# Side-chain swaps in a nanobody against an HdeA/HdeB family protein

The target was a protein of the HdeA/HdeB family. Its binding site lay on helices, where hydrophobic side chains sat beside charged ones.

Target sequence: MKRLIPLLLLLVVPPAFAEEQSAWQQQKCALYADAWSRALETVGPDDINYNFLASNENFIASGCMESAGICPRSNRERDIADLLTMVLMNEGAASTFAPFRC

Starting nanobody sequence: QLQLVETGGGLVKPGGSLRLSCVVSGFTVALYAMAWVRQAPGKELEWVSSIISFFGLTYYEDSVKGRFTISTDNAKNTLYLQMSSLKPEDTAVYYCARGLLRDPGSIDGLDHWGQGTQVTVSS

Folding the sequences together gives this model.
């Protein structure tokens, strides 16, 4: 009699709840990725270190889920970081969604 | 060091034109909200115009709409205010400022300021 109840608990986590969290995460990441691409086009490649570029591209490719941190070191990199953080906050994301940490 | 340096002020007759410049160092004007703020003799600070170059957005205080144009030259890292049809009421010290503005009609979010340039509109 007790052996049939555990199987129903595996079905209690609905796909709709997981899909809802994923949709907001996807929206934030799409916003970040768009702002990142437009920032690079706006300011050009000068004064941007390869590690900063690669880390941002890897963050986006992970669905913005990587938590290792990206440390902006140049003036241009810090300006891009400020912009991306502002863009996210303006759309209601927490500033901590942005990956910029030293 | 962040620096904002205003130039282009002077004496002009009513109906004349001036272009103010704000040369910026230490940050990228294209990626920030930028503003012009003025202070007439004996008056409070008054927001004039804002630009968010990244989004292509410009904002103007009602009394300057159609007479003033805010712009940037991103290659020169410079903010401009083109003023035309100048009136005696436009006499003020004009400041360039940077902000993370969400409200373009507010000065509360401006965190870095230039030293100002005097504009005098007089017969």
């Amino acid at each position: 009699m007790k052996r049939l109840i555990p199987l129903l608990l595996l079905l209690v986590v609905p796909p709709a709840f997981a899909e809802e969290q994923s949709a907001w995460q996807q929206q934030k990441c799409a916003l970040y990725a768009d702002a990142w691409s437009r920032a690079l086009e706006t300011v050009g490649p000068d004064d941007i270190n390869y590690n900063f570029l690669a880390s941002n591209e890897n963050f986006i490719a992970s669905g913005c889920m990587e938590s290792a941190g990206i440390c902006p070191r140049s003036n241009r990199e810090r300006d891009i970081a400020d912009l991306l953080t502002m863009v996210l906050m303006n759309e209601g994301a927490a500033s901590t969604f942005a990956p910029f940490r030293c | 060091q962040l620096q904002l340096v205003e130039t282009g002020g002077g004496l002009v007759k009513p109906g004349g034109s001036l272009r103010l410049s704000c040369v910026v160092s230490g940050f990228t004007v294209a990626l920030y909200a930028m503003a012009w703020v003025r202070q007439a003799p004996g008056k409070e600070l008054e927001w004039v115009s804002s630009i968010i170059s990244f989004f292509g957005l410009t904002y103007y205080e009602d009394s300057v709409k159609g007479r003033f144009t805010i712009s940037t030259d991103n290659a020169k890292n410079t903010l401009y205010l083109q003023m035309s049809s100048l009136k005696p009421e436009d006499t003020a010290v004009y400041y360039c400022a940077r902000g993370l503005l969400r409200d373009p009609g507010s000065i509360d979010g401006l965190d870095h300021w230039g030293q100002g340039t005097q504009v005098t509109v007089s017969s």

All structures and binding effects were computed, so experiments might show otherwise. Residues are numbered sequentially along each chain, without an antibody numbering scheme. Each candidate was made from the template, the best design up to that point.

## T28H and F54Q

In the nanobody's CDR1 loop, T28 hydrogen-bonded to target D79. In CDR2, F54 lay against target A35, R38, A39 and L83, with a backbone hydrogen bond to R38. With T28H and F54Q in place, the target was predicted to be engaged worse than by the template. No reliable pose emerged, and the two effects could not be separated.

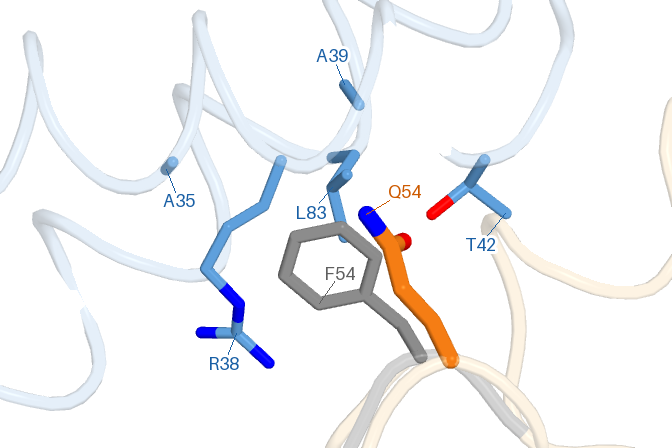
F54Q laid onto the template's pose, with the old side chain gray, the new one orange and target A35, R38, A39, T42 and L83 blue. Dashes in these pictures mark polar contacts in a single prediction; the discussion ignores those that don't recur across predictions.

## Y32M and L100V

Y32 in CDR1 hydrogen-bonded to target D79 and D82, while L100 in CDR3 rested on target M86. For the Y32M and L100V variant, predicted binding deteriorated. The nanobody could not be placed with confidence. Methionine lacks tyrosine's hydroxyl and valine is shorter than leucine, so either swap might have been responsible.

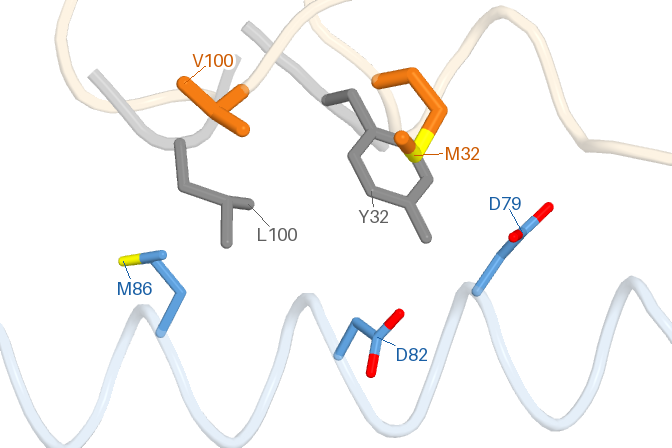
Y32M and L100V beside target D79, D82 and M86.

## L101S and R102F

Neither L101 nor R102, both in CDR3, had a steady target contact. The predicted affinity conferred by L101S and R102F far exceeded that of the template, and both were carried forward. S101 only grazed target M86, but F102 packed against target M86, V87 and N90. Binder L31 also gained contact with target T42, and binder Y32 with target M86. The ring plausibly covered a hydrophobic patch that suited arginine poorly, though the serine may also have contributed.

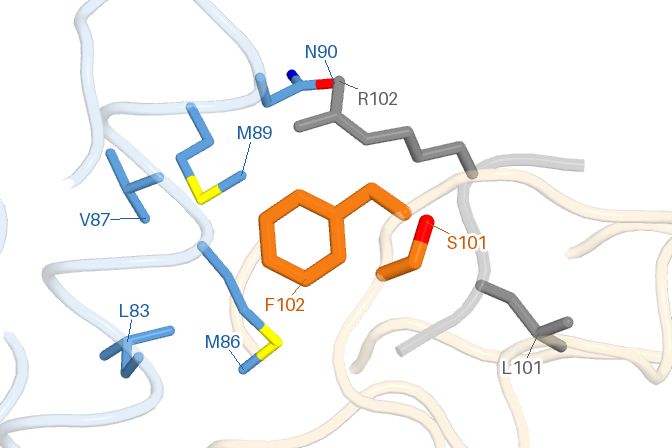
R102F and L101S near target L83, M86, V87, M89 and N90.

## F54Q

This candidate changed only binder F54, which covered target A35, R38, A39 and L83. F54Q led to a large predicted loss of affinity. No dependable pose was found. Polar glutamine probably could not replace a flat ring on this largely nonpolar surface.

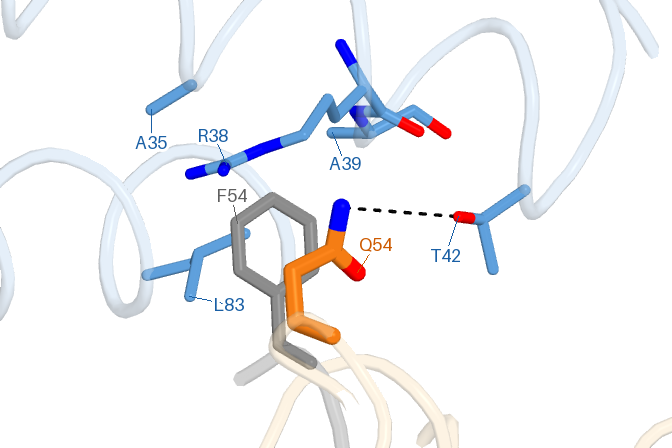
F54Q beside target A35, R38, A39, T42 and L83.

## T28I and S101I

Binder T28 hydrogen-bonded to target D79, and binder S101 brushed target M86. With T28I and S101I in place, modelled engagement was worse than the template's. I28 reached target V43 and R76 but kept only the backbone hydrogen bond to D79, while I101 still hardly met M86. Binder L31 lost target V43 and I80, and binder Y32 lost target M86. The missing threonine hydroxyl or the added bulk at 101 could have been the cause.

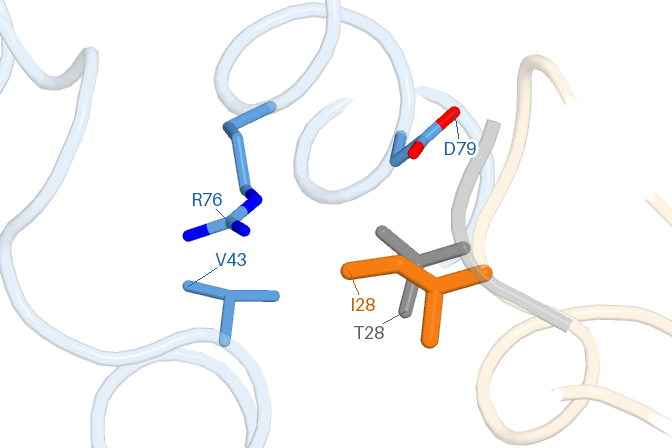
T28I near target V43, R76 and D79.

## L100W

Binder L100 lay against target M86. For the L100W variant, predicted binding deteriorated sharply. Tryptophan touched both target D82 and M86, and binder T28 gained a hydrogen bond to target R76, while binder L31 lost target T42. Despite its added contact, the large ring may have shifted the neighboring loop unfavorably.

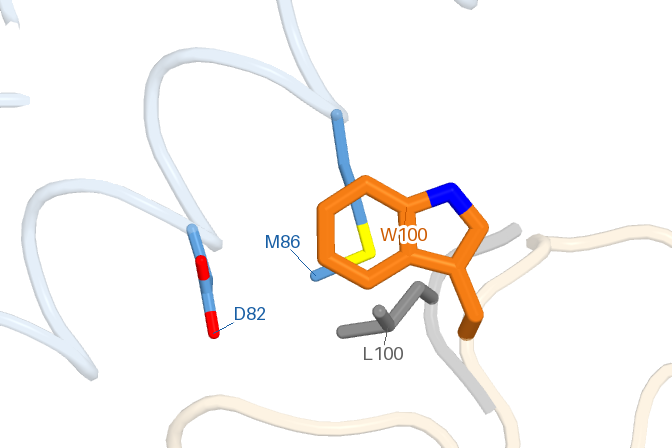
L100W beside target D82 and M86.

## F102M and D108S

In CDR3, F102 covered target M86, V87 and N90, whereas D108 had no lasting contact. The computed affinity conferred by F102M and D108S exceeded the template's, and this candidate took its place. M102 kept M86 and N90 but not V87, S108 stayed off the target, and binder Y32 and L100 lost target M86. These contacts did not explain the gain, which could have come from either swap.

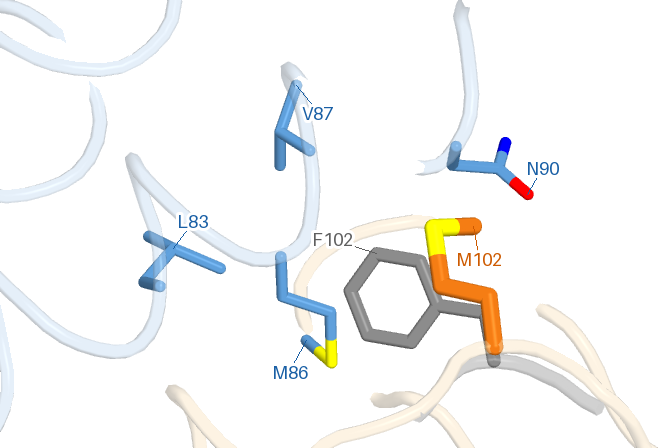
F102M near target L83, M86, V87 and N90.

## I52F

I52 in CDR2 made no steady contact with the target. I52F left predicted affinity about level and was not kept. The ring reached target L83 and M86, and binder L100 regained M86, but binder M102 lost it and binder F54 lost target A35. The gains and losses may have cancelled.

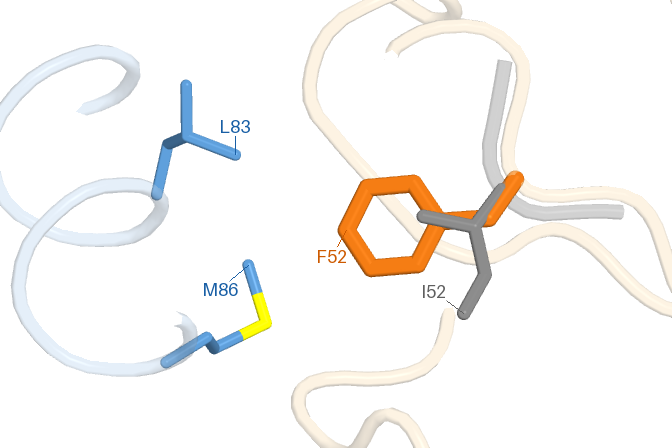
I52F beside target L83 and M86.

## L31Q and S101M

L31 in CDR1 nestled among target T42, V43, D79, I80 and L83, while binder S101 skimmed target M86. With L31Q and S101M in place, the target was predicted to be engaged far worse than by the template. The pose was uncertain. Burying an amide in a mostly hydrophobic pocket was probably costly, although S101M may have shared the blame.

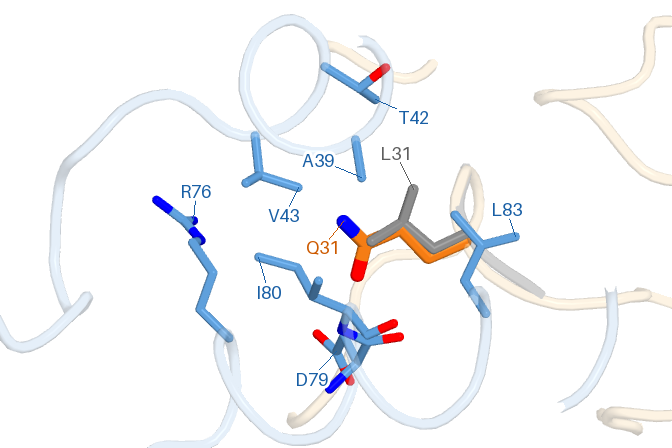
L31Q laid onto the template's pose, among target T42, V43, D79, I80 and L83.

## S101L and I107V

In CDR3, S101 lightly touched target M86 and I107 had no stable contact. For the S101L and I107V variant, modelled binding deteriorated greatly. Neither new side chain added contact, while binder L31 lost target T42 and binder M102 lost target M86. One or both swaps may have altered the loop's shape.

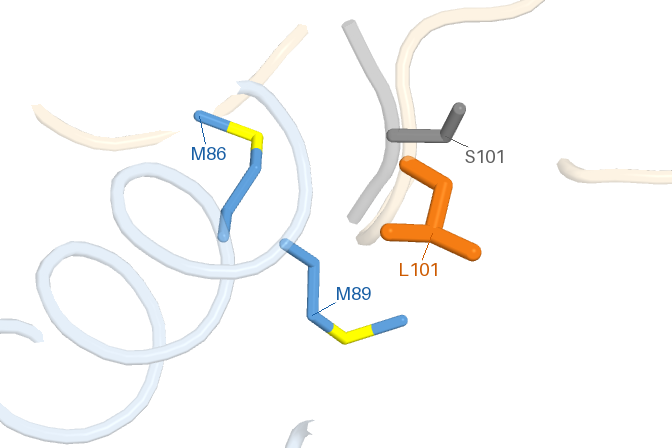
S101L near target M86 and M89.

## Y32N and M102I

Binder Y32 packed against and hydrogen-bonded to target D79 and D82, and binder M102 lay on target M86 and N90. The predicted affinity conferred by Y32N and M102I trailed the template's by a wide margin. N32 scarcely reached D79, I102 kept only M86, and binder L31 lost target T42 and L83. Asparagine was probably too short to bridge the aspartates, though its effect was not isolated.

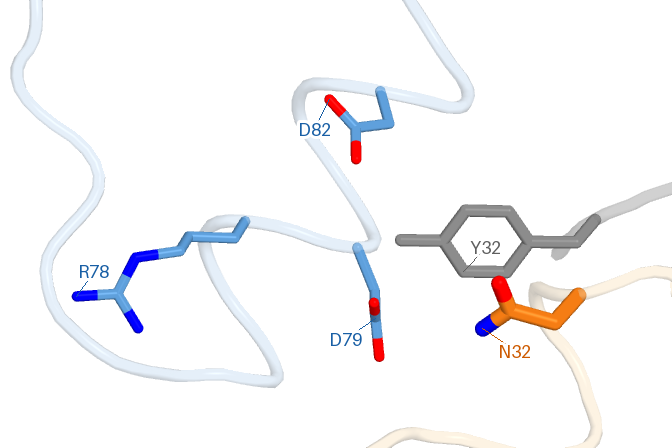
Y32N near target R78, D79 and D82.

## A33L

A33 in CDR1 made only glancing contact with target M86. A33L brought a predicted gain in affinity and entered the template. L33 itself had no steady target contact, but binder Y32 regained target M86, while binder L100 lost a contact with target D82. The benefit was probably indirect, perhaps through support of the loop carrying Y32.

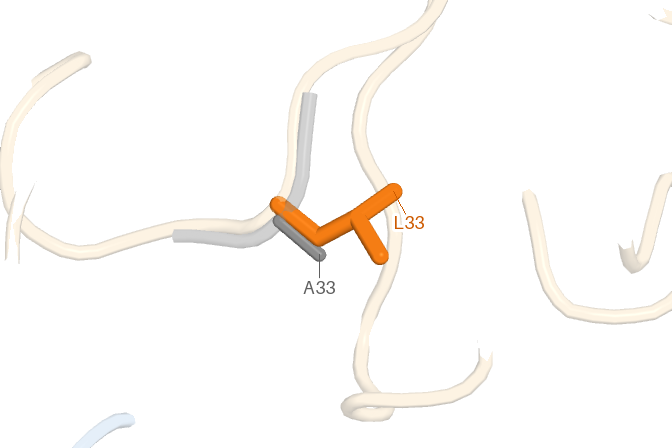
A33L, with no target residue close enough to be drawn.

## F27M

F27 in CDR1 only brushed target D79. With F27M in place, the target was predicted to be engaged about as well as by the template, which was retained. M27 brushed D79 too, and binder F55 gained contact with target R38. This peripheral position seemed to accept either hydrophobic side chain.

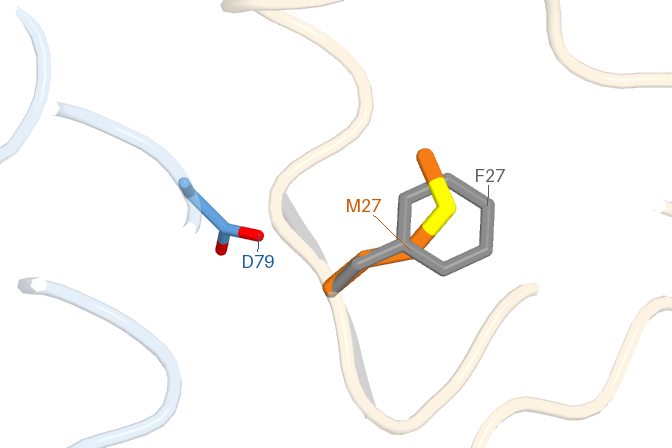
F27M near target D79.

## S101V

Binder S101, at the fringe of target M86, was swapped alone. For the S101V variant, predicted binding deteriorated steeply. Valine likewise only grazed M86. Binder Y32 lost that target residue, and binder T28 gained a hydrogen bond to target R76. With so little direct contact at stake, a small polar residue may have mattered mainly for the conformation of CDR3.

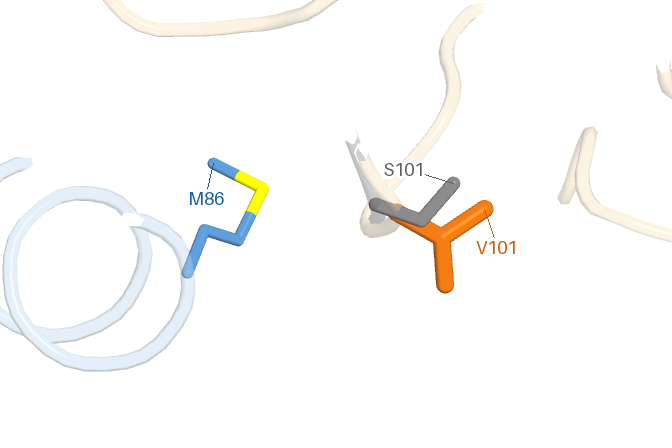
S101V near target M86.

## L31H and F54Y

Binder L31 sat among target T42, V43, D79, I80 and L83, and binder F54 on target R38, A39 and L83. The modelled affinity conferred by L31H and F54Y fell far below the template's. No trustworthy pose resulted. Both swaps brought polar groups to largely nonpolar surfaces, so either could have disrupted packing.

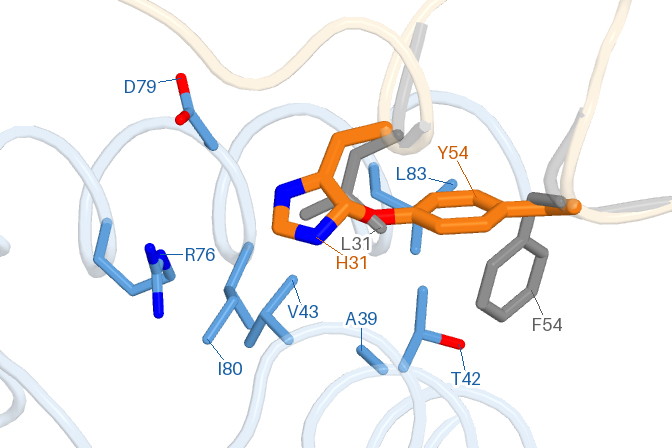
L31H and F54Y laid onto the template's pose, near target A39, T42, V43, D79, I80 and L83.

## T28K

Binder T28 touched and hydrogen-bonded to target D79. T28K produced a large predicted loss of affinity. Lysine lay against target V43 and R76 and retained only the backbone hydrogen bond to D79. The lost hydroxyl and a positive charge close to R76 probably outweighed the new packing.

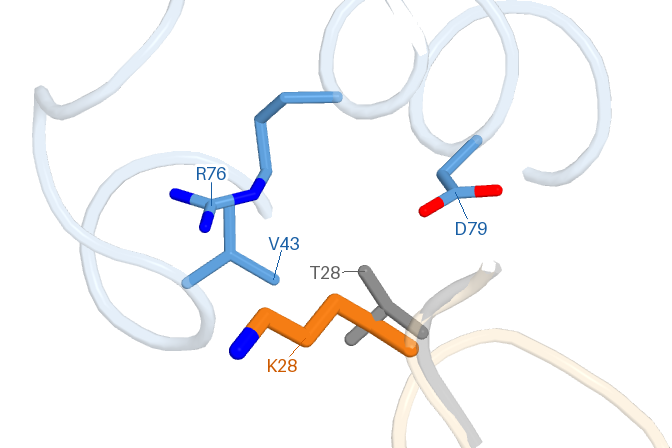
T28K beside target V43, R76 and D79.

## S53E and S101L

S53 in CDR2 had no steady target contact, and binder S101 just reached target M86. With S53E and S101L in place, computed engagement was far worse than the template's. E53 stayed off the target, while L101 packed against M86. However, binder L31 lost target T42 and L83, and binder F55 lost target V87. Bulk at 101 may have displaced better contacts, though an effect of the new charge could not be excluded.

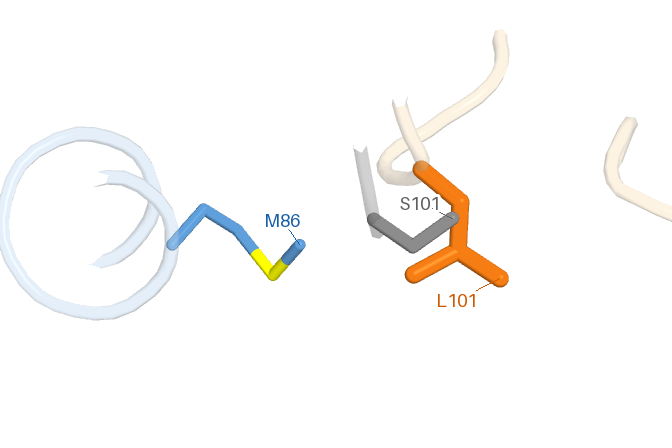
S101L beside target M86.

## T28N and F54G

Binder T28 hydrogen-bonded to target D79, and binder F54 covered target R38, A39 and L83. For the T28N and F54G variant, predicted binding deteriorated severely. The nanobody had no convincing placement. Removing the ring probably left its patch uncovered, and T28N may have added to the loss.

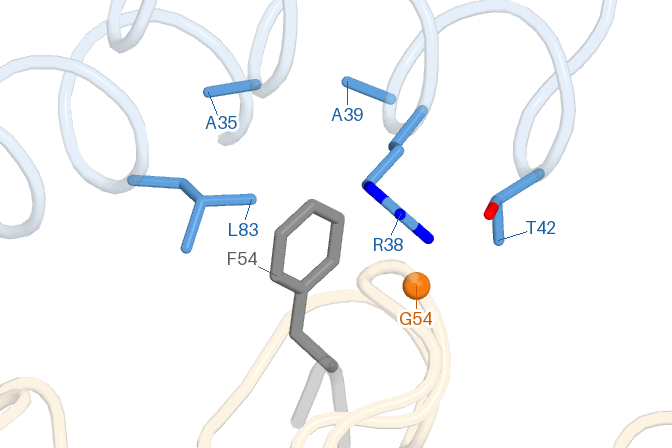
F54G near target A35, R38, A39, T42 and L83.

## The final design and what the target wants

The best design was the template established by A33L. It differed from the start by A33L, L101S, R102M and D108S, was predicted to bind far better, and had a confidently modelled interface.

Final nanobody sequence: QLQLVETGGGLVKPGGSLRLSCVVSGFTVALYLMAWVRQAPGKELEWVSSIISFFGLTYYEDSVKGRFTISTDNAKNTLYLQMSSLKPEDTAVYYCARGLSMDPGSISGLDHWGQGTQVTVSS

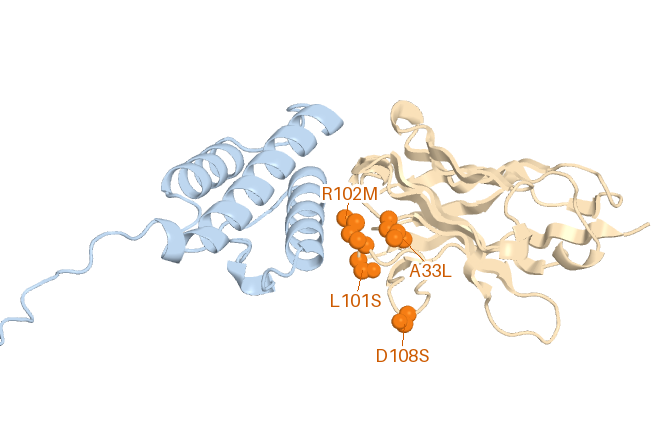
The final complex, with the target pale blue, the binder pale orange and the side chains that differ from the start as orange spheres.

The predictions favored a binder that met the target's aspartates with hydroxyl groups: T28 for target D79, and Y32 for target D79 and D82. Nonpolar side chains carried the rest. Binder L31 filled the pocket around target V43, I80 and L83, binder F54 covered target R38, A39 and L83, and binder F55 met target V87. At binder position 102, methionine or phenylalanine reached target M86 and N90.

Behind these contacts, the predictions favored leucine at binder position 33 and serine at 101, while D108S was never tested apart from F102M. They argued against lysine at 28, glutamine at 54, tryptophan at 100 and larger hydrophobic residues at 101. On the weaker evidence of paired swaps, they also argued against polar residues at 31 and against giving up Y32.